Student: The target is a DUF3024 domain-containing protein: MSLDLLLTLNTIEVLENYIDKIRPSEELRDQLDIGYKIENQSIIIFESRPYFHRPNERFESTIAKATFVKTQDHWKVFWQRSDSKWHVYEPHPFVRTINQFVALVEQDDYHCFWG

The starting nanobody is: EVQLLESGGGEVQPGGSLRLSCAASGFTLSSFMMSWYRQAPGKQREWVSTIFSSGSTSYAESVKGRFTISRDNAKNTLYLQMSSLRAEDTAVYYCAADRIESDEYLPDGPDDGVYWGQGTLVTVKP

A model of the two together, with the target as the first chain:
């Protein structure tokens, strides 16, 4: 299942603006970058870092996830705990818009996303 | 067989209180993420409140401070205590049971892995 076209375009616009705001400066991105990806009906925000022993290869550390629930026309919000599993973001499990998701991640009131 | 049965709806004056109940059968309520939703005439169904299997609670901003979600595990029943009611709280209220707290898979289709009750009408007089 995947997002419809109009929702996808709006989601891309919102995420591009947010990520551009918070990415490290260009000269630091070799050591740490921040990005997002769309997988099916989910948006995943992640950090990207080089491997210590293989510095030409990079790995992604997942930060936050929003999954669109078409039947309810809203997003379910997840964060990744130390068990490396996605858990519902209990302080605010649902948001109506992707802008609200970005706001939750930015505020990070409970230190679940950025630590 | 999973069943959810809401009750406690009715007419109330602004500023009044009501307590909604949702009796669950066919599953252990405390093992599920239990939620209240509402649907006002002409609007989409919206999330109101959740009690997680852990017992933690969360609320939509529009009801925070006025509504309290709770459960009685011995009676396998979910509650919503509503106070300081306003005209905009008029809606059909639904309870919902969701197993997905730690796995993010959501199935396609109308069920989406969530069980729903039939709803109970709350009318707050203008």
């Amino acid at each position: 299942m995947s997002l419809d076209l109009l929702l996808t375009l709006n989601t891309i616009e919102v995420l591009e603006n947010y990520i551009d705001k918070i990415r490290p400066s260009e000269e630091l991105r070799d050591q740490l970058d921040i990005g997002y990806k769309i997988e099916n009906q989910s948006i995943i925000i992640f950090e990207s870092r080089p491997y210590f022993h293989r510095p030409n290869e990079r790995f992604e550390s997942t930060i936050a996830k929003a999954t669109f629930v078409k039947t309810q026309d809203h997003w379910k919000v997840f964060w990744q705990r130390s068990d490396s599993k996605w858990h519902v973001y209990e302080p605010h499990p649902f948001v109506r818009t992707i802008n609200q998701f970005v706001a939750l991640v930015e505020q990070d009131d409970y230190h679940c996303f950025w630590g | 067989e999973v069943q959810l049965l809401e009750s406690g709806g009715g007419e109330v004056q602004p500023g009044g209180s009501l307590r909604l109940s949702c009796a669950a059968s066919g599953f252990t309520l405390s093992s599920f993420m239990m939620s209240w939703y509402r649907q006002a005439p002409g609007k989409q169904r919206e999330w109101v409140s959740t009690i997680f299997s852990s017992g933690s609670t969360s609320y939509a901003e529009s009801v925070k401070g006025r509504f309290t979600i709770s459960r009685d595990n011995a009676k396998n029943t979910l509650y919503l205590q509503m106070s300081s009611l306003r005209a905009e709280d008029t809606a059909v209220y639904y309870c919902a049971a969701d197993r997905i707290e730690s796995d993010e898979y959501l199935p396609d289709g109308p069920d989406d892995g969530v069980y729903w009750g039939q709803g109970t009408l709350v009318t707050v007089k203008p």

All structures and effects on binding here come from computed models of the complex, not from measurements.

Numbering each chain sequentially, what do p.Ile100Phe and p.Glu104Arg do together in the binder's CDR3?

Tutor: Predicted binding is about the same. Phenylalanine keeps the backbone hydrogen bond from position 100 to target Lys76. Arginine loses Glu104's salt bridge to target Lys65 and its contact with target Phe78, so these may be dispensable, unless the changes offset each other. The starting sequence remains the working design.

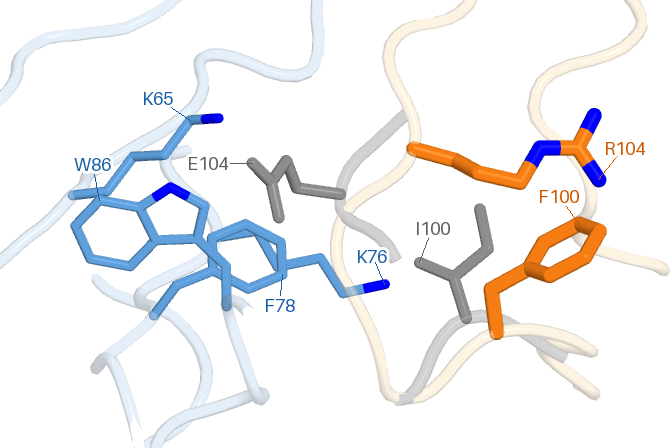
Changes p.Ile100Phe and p.Glu104Arg, old side chains gray and new orange, with target Lys65, Lys76, Phe78 and Trp86 in blue. Here and below, any dashes link polar atoms that lie close in one sampled model; the description keeps to bonds found in a majority of the models.

Student: What about p.Asp98Leu, also in CDR3?

Tutor: It is expected to make little difference. The salt bridge to target Lys76 gives way to hydrophobic contact with target Pro93 and Phe94. The binder shifts, gaining hydrogen bonds to target Glu90 while losing framework contacts with target Asp73 and His74. The trade seems even, and Asp98 stays.

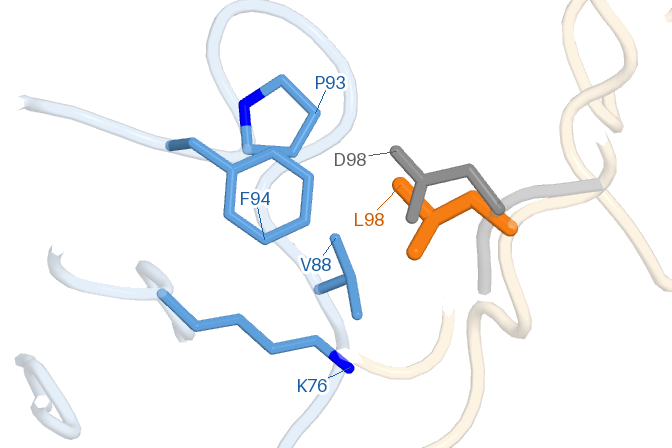
Change p.Asp98Leu with target Lys76, Pro93 and Phe94, the old binder overlaid on the new pose.

Student: And p.Ser58Tyr in CDR2?

Tutor: This mutant is predicted to bind far more weakly. Serine hydrogen-bonds to the backbone of target Glu90, whereas with tyrosine no reliable binding arrangement emerges. The ring may be too bulky to sit against this target loop.

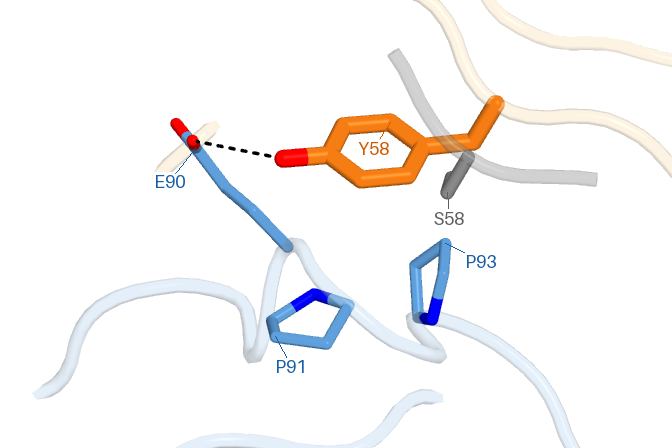
Change p.Ser58Tyr beside target Glu90, Pro91 and Pro93.

Student: How does p.Met33Trp in CDR1 fare?

Tutor: It is expected to hurt badly. Methionine lies against a hydrophobic patch of target Val88, Pro93 and Phe94, and the mutant cannot be placed with confidence. A flexible chain probably fits where a broad, rigid ring cannot.

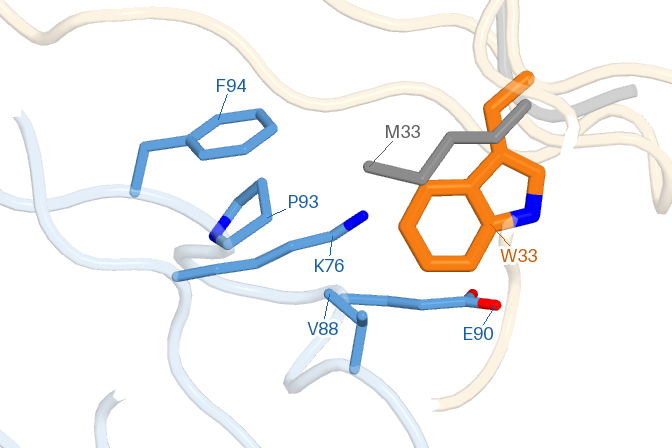
Change p.Met33Trp with target Val88, Pro93 and Phe94.

Student: Back in CDR3, what does p.Ile100Asn do?

Tutor: The mutant is predicted to bind more tightly and becomes the working design. The backbone hydrogen bond to target Lys76 persists, while binder Gln44 loses its bond to target Arg96. These contacts do not explain the gain.

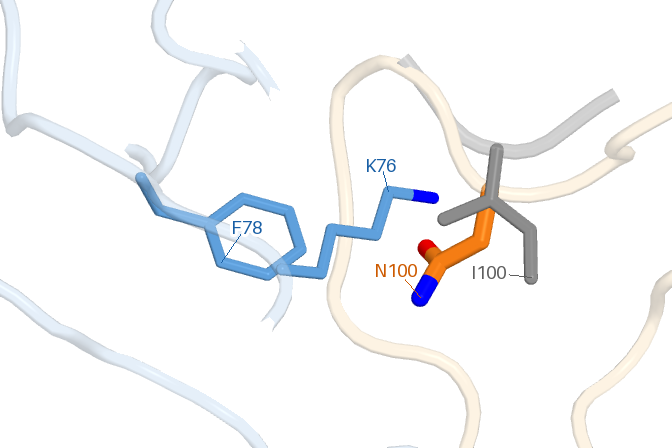
Change p.Ile100Asn near target Lys76 and Phe78.

Student: What happens with p.Phe52Val in CDR2?

Tutor: It is expected to help, and joins Asn100 in the working design. Phenylalanine touches target Val88, Glu90 and Pro93, while valine reaches only Glu90. However, binder Thr50 now meets target Pro93, binder Ser56 rests against target Glu90, and binder Glu101 no longer sits near that like charge. The smaller residue may let its neighbours settle closer.

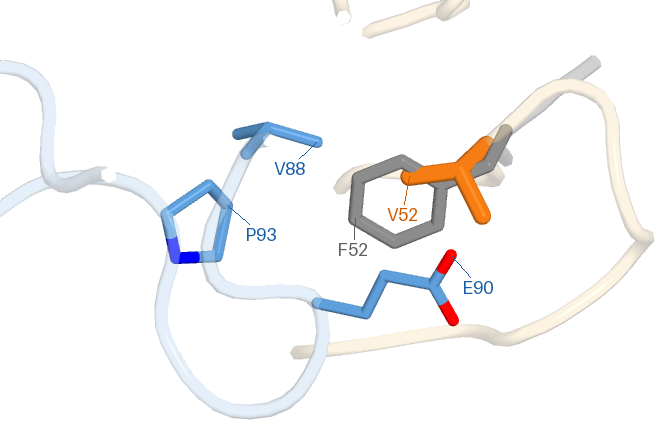
Change p.Phe52Val with target Val88, Glu90 and Pro93.

Student: And p.Glu104Met in CDR3?

Tutor: Predicted binding is much worse. Glu104 has no stable target contact in the working design, and methionine only grazes target Thr62, Gln80, Ser84 and Trp86. Meanwhile, binder Glu101, Asp103 and Pro107 lose their packing against target Val88, Phe78 and Thr67, respectively, suggesting that the loop is displaced.

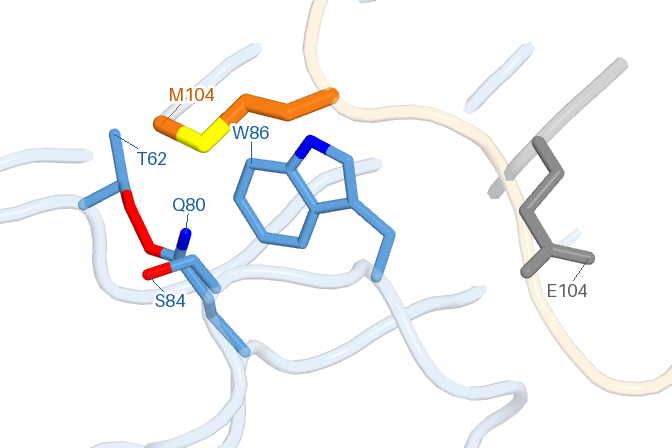
Change p.Glu104Met with target Thr62, Gln80, Ser84 and Trp86, the old binder overlaid on the new pose.

Student: What does p.Val52Glu do in CDR2?

Tutor: It is expected to hurt greatly. Valine rests against target Glu90, and with glutamate the complex has no dependable arrangement. Repulsion between two negative side chains is a plausible cause.

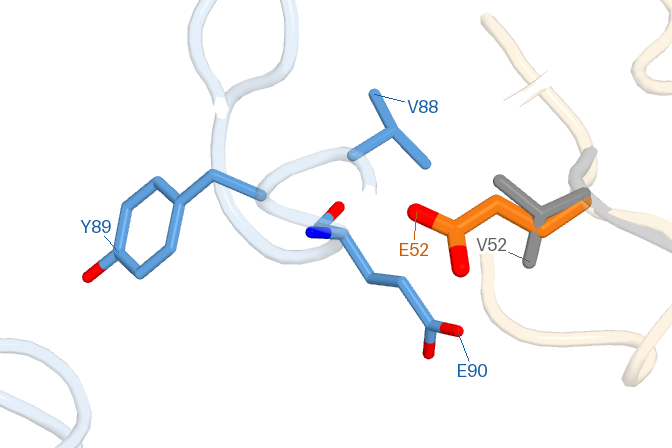
Change p.Val52Glu overlaid on the earlier pose, with target Val88, Tyr89 and Glu90.

Student: How about p.Ser102Gly with p.Asp108Ser, both in CDR3?

Tutor: Together they are predicted to weaken binding. Position 102 only brushes the target either way. Asp108 hydrogen-bonds to target Gln41, Lys70 and Thr71 and lies against target Val69, and serine keeps none of this. That loss looks the likelier cause, though glycine could also loosen the loop, and this mutant cannot separate them.

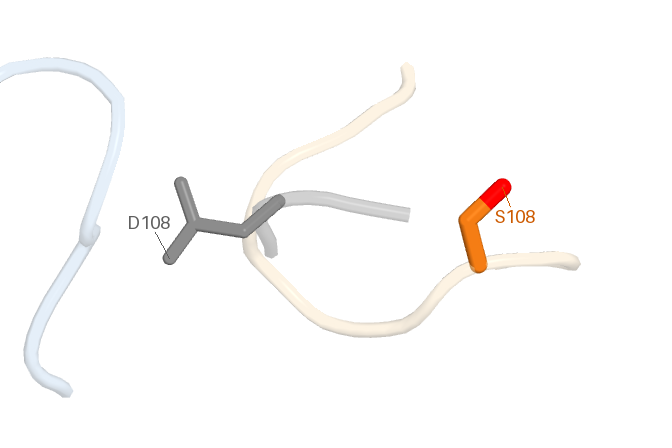
Change p.Asp108Ser, the old binder overlaid on the new pose, with no target residue close enough to draw.

Student: And p.Asp103Tyr in the same loop?

Tutor: That mutant is predicted to bind worse. Aspartate forms a salt bridge with target Lys65 and sits against target Phe78 and Trp86. Tyrosine merely skims those rings, apparently too little to repay the lost charge pair.

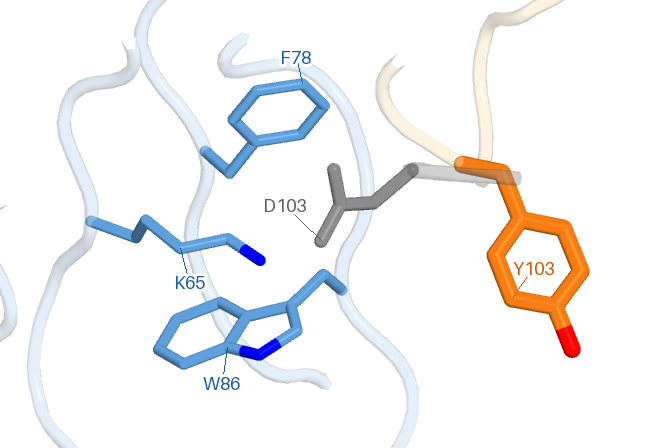
Change p.Asp103Tyr with target Lys65, Phe78 and Trp86.

Student: What about p.Ser56His in CDR2?

Tutor: Weaker binding is predicted. Histidine still touches target Glu90 but loses serine's hydrogen bond to it. The short hydroxyl is probably better placed to meet that glutamate.

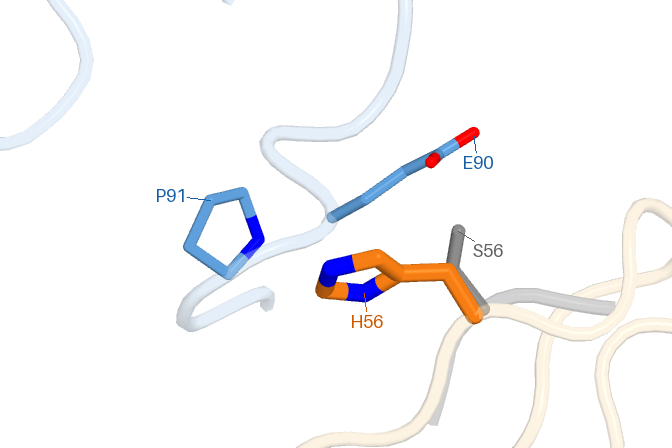
Change p.Ser56His beside target Glu90 and Pro91.

Student: What does p.Asp108Ser do alone?

Tutor: It is expected to hurt. Aspartate's contacts with target Gln41 and Val69 through Thr71 disappear again, and a new hydrogen bond from binder Asp111 to target Thr71 seems not to compensate. This change is therefore enough to do harm without Gly102.

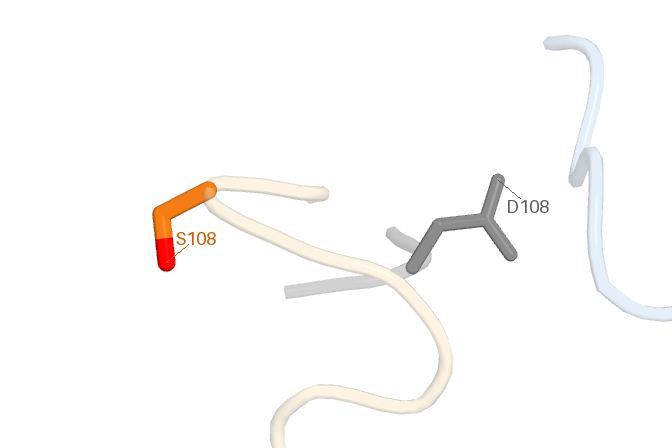
Change p.Asp108Ser alone, the old binder overlaid on the new pose, with no target residue within drawing range.

Student: And its CDR3 neighbour, p.Pro107Asn?

Tutor: The mutant is predicted to bind much more weakly. Proline nestles against target Thr67 and Val69, while asparagine finds no lasting partner, and binder Asp108 loses contacts too. Proline's ring may both supply a nonpolar surface and hold the loop in shape.

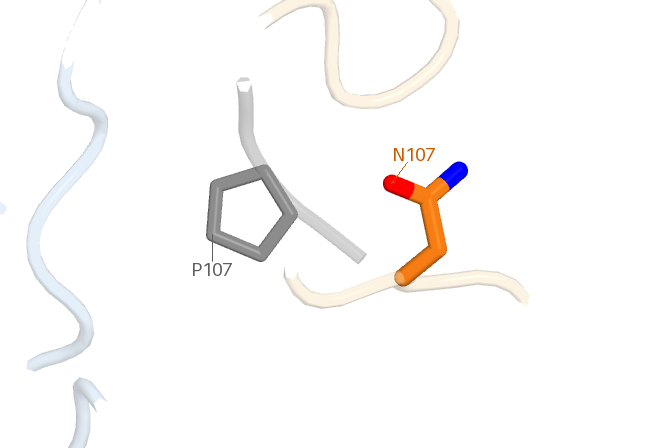
Change p.Pro107Asn, the old binder overlaid on the new pose, with no target residue near enough to show.

Student: How does p.Ser58Tyr fare with Val52 and Asn100 in the binder?

Tutor: Again, it is predicted to bind far worse. Serine now only brushes target Glu90, Pro91 and Pro93, yet tyrosine still leaves the binder's placement uncertain. That points to bulk more than to a lost hydrogen bond.

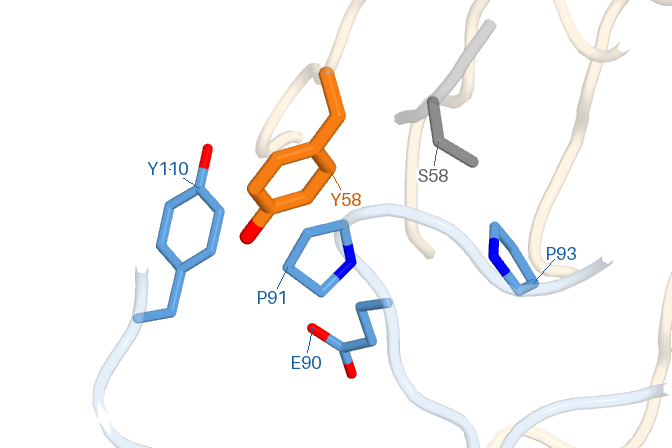
Change p.Ser58Tyr with target Glu90, Pro91, Pro93 and Tyr110.

Student: What about p.Glu104Met together with p.Gly109Asn in CDR3?

Tutor: This pair is expected to help, and both enter the working design. Neither old residue has a stable target contact, nor does Asn109, and Met104 only grazes target Asp83 through Trp86. Elsewhere, binder Ser102 settles against target His87, and binder Asp103 trades its salt bridge to target Lys65 for a backbone hydrogen bond with target Trp86. Since Met104 alone is predicted to hurt badly, Asn109 makes the difference in its presence, perhaps by reshaping the loop. Its effect alone is unknown.

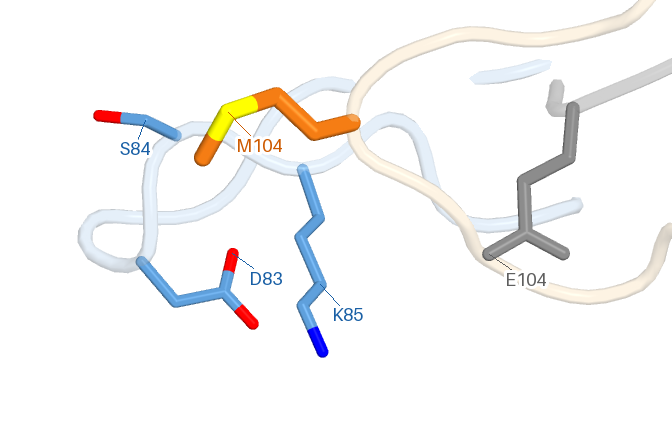
Change p.Glu104Met with target Asp83, Ser84 and Lys85, the old binder overlaid on the new pose.

Student: And p.Asp108Tyr in that loop?

Tutor: Predicted binding is far weaker. Asp108 by now only brushes target Asn40. Tyrosine lies against target Thr67 and Phe78 and hydrogen-bonds to target Lys76, but binder Leu106 loses its hold on target Phe78 and Trp86. The ring may gain its contacts by displacing a better-fitting neighbour.

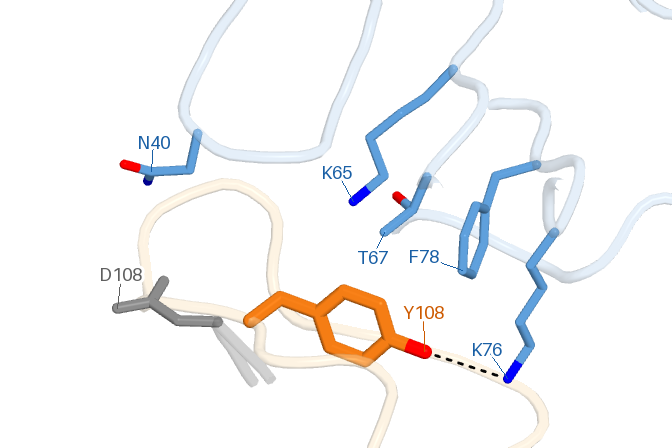
Change p.Asp108Tyr with target Asn40, Thr67, Lys76 and Phe78.

Student: Which design comes out best overall?

Tutor: The one carrying p.Phe52Val, p.Ile100Asn, p.Glu104Met and p.Gly109Asn. It is predicted to bind far more tightly than the start, with a confidently modelled interface.

Its sequence is: EVQLLESGGGEVQPGGSLRLSCAASGFTLSSFMMSWYRQAPGKQREWVSTIVSSGSTSYAESVKGRFTISRDNAKNTLYLQMSSLRAEDTAVYYCAADRNESDMYLPDNPDDGVYWGQGTLVTVKP

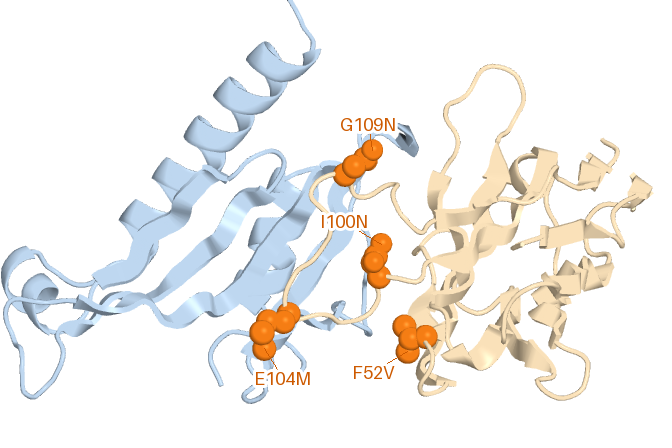
The whole final complex, target pale blue and binder pale orange, with side chains that differ from the start as orange spheres.

Student: So what does this target want from a binder?

Tutor: The predictions favor hydrophobic cover for target Pro93 and Phe94, supplied by binder Met33 and Trp47. Around target Glu90 they favor small, uncharged CDR2 residues: valine at 52, a hydrogen-bonding serine at 56 and serine at 58. The binder's framework adds Tyr37, Gln44 and Trp116 against target His74, Asp73 and Gln72.

In CDR3, the backbone at 100, 101 and 103 bonds to target Lys76, Val88 and Trp86, with asparagine preferred at 100. Binder Asp98 pairs with target Lys76, although leucine does about as well in the starting design. Nonpolar binder Leu106 covers target Phe78 and Trp86, binder Pro110 covers target Thr67 and Val69, and binder Asp111 bonds to target Thr71. Binder Met104 is favored only alongside Asn109.

The predictions argue against large rings at binder positions 33, 56, 58, 103 and 108, a negative charge at 52, and giving up Pro107 or Asp108. They also disfavor new contacts that come at the cost of a neighbour's packing.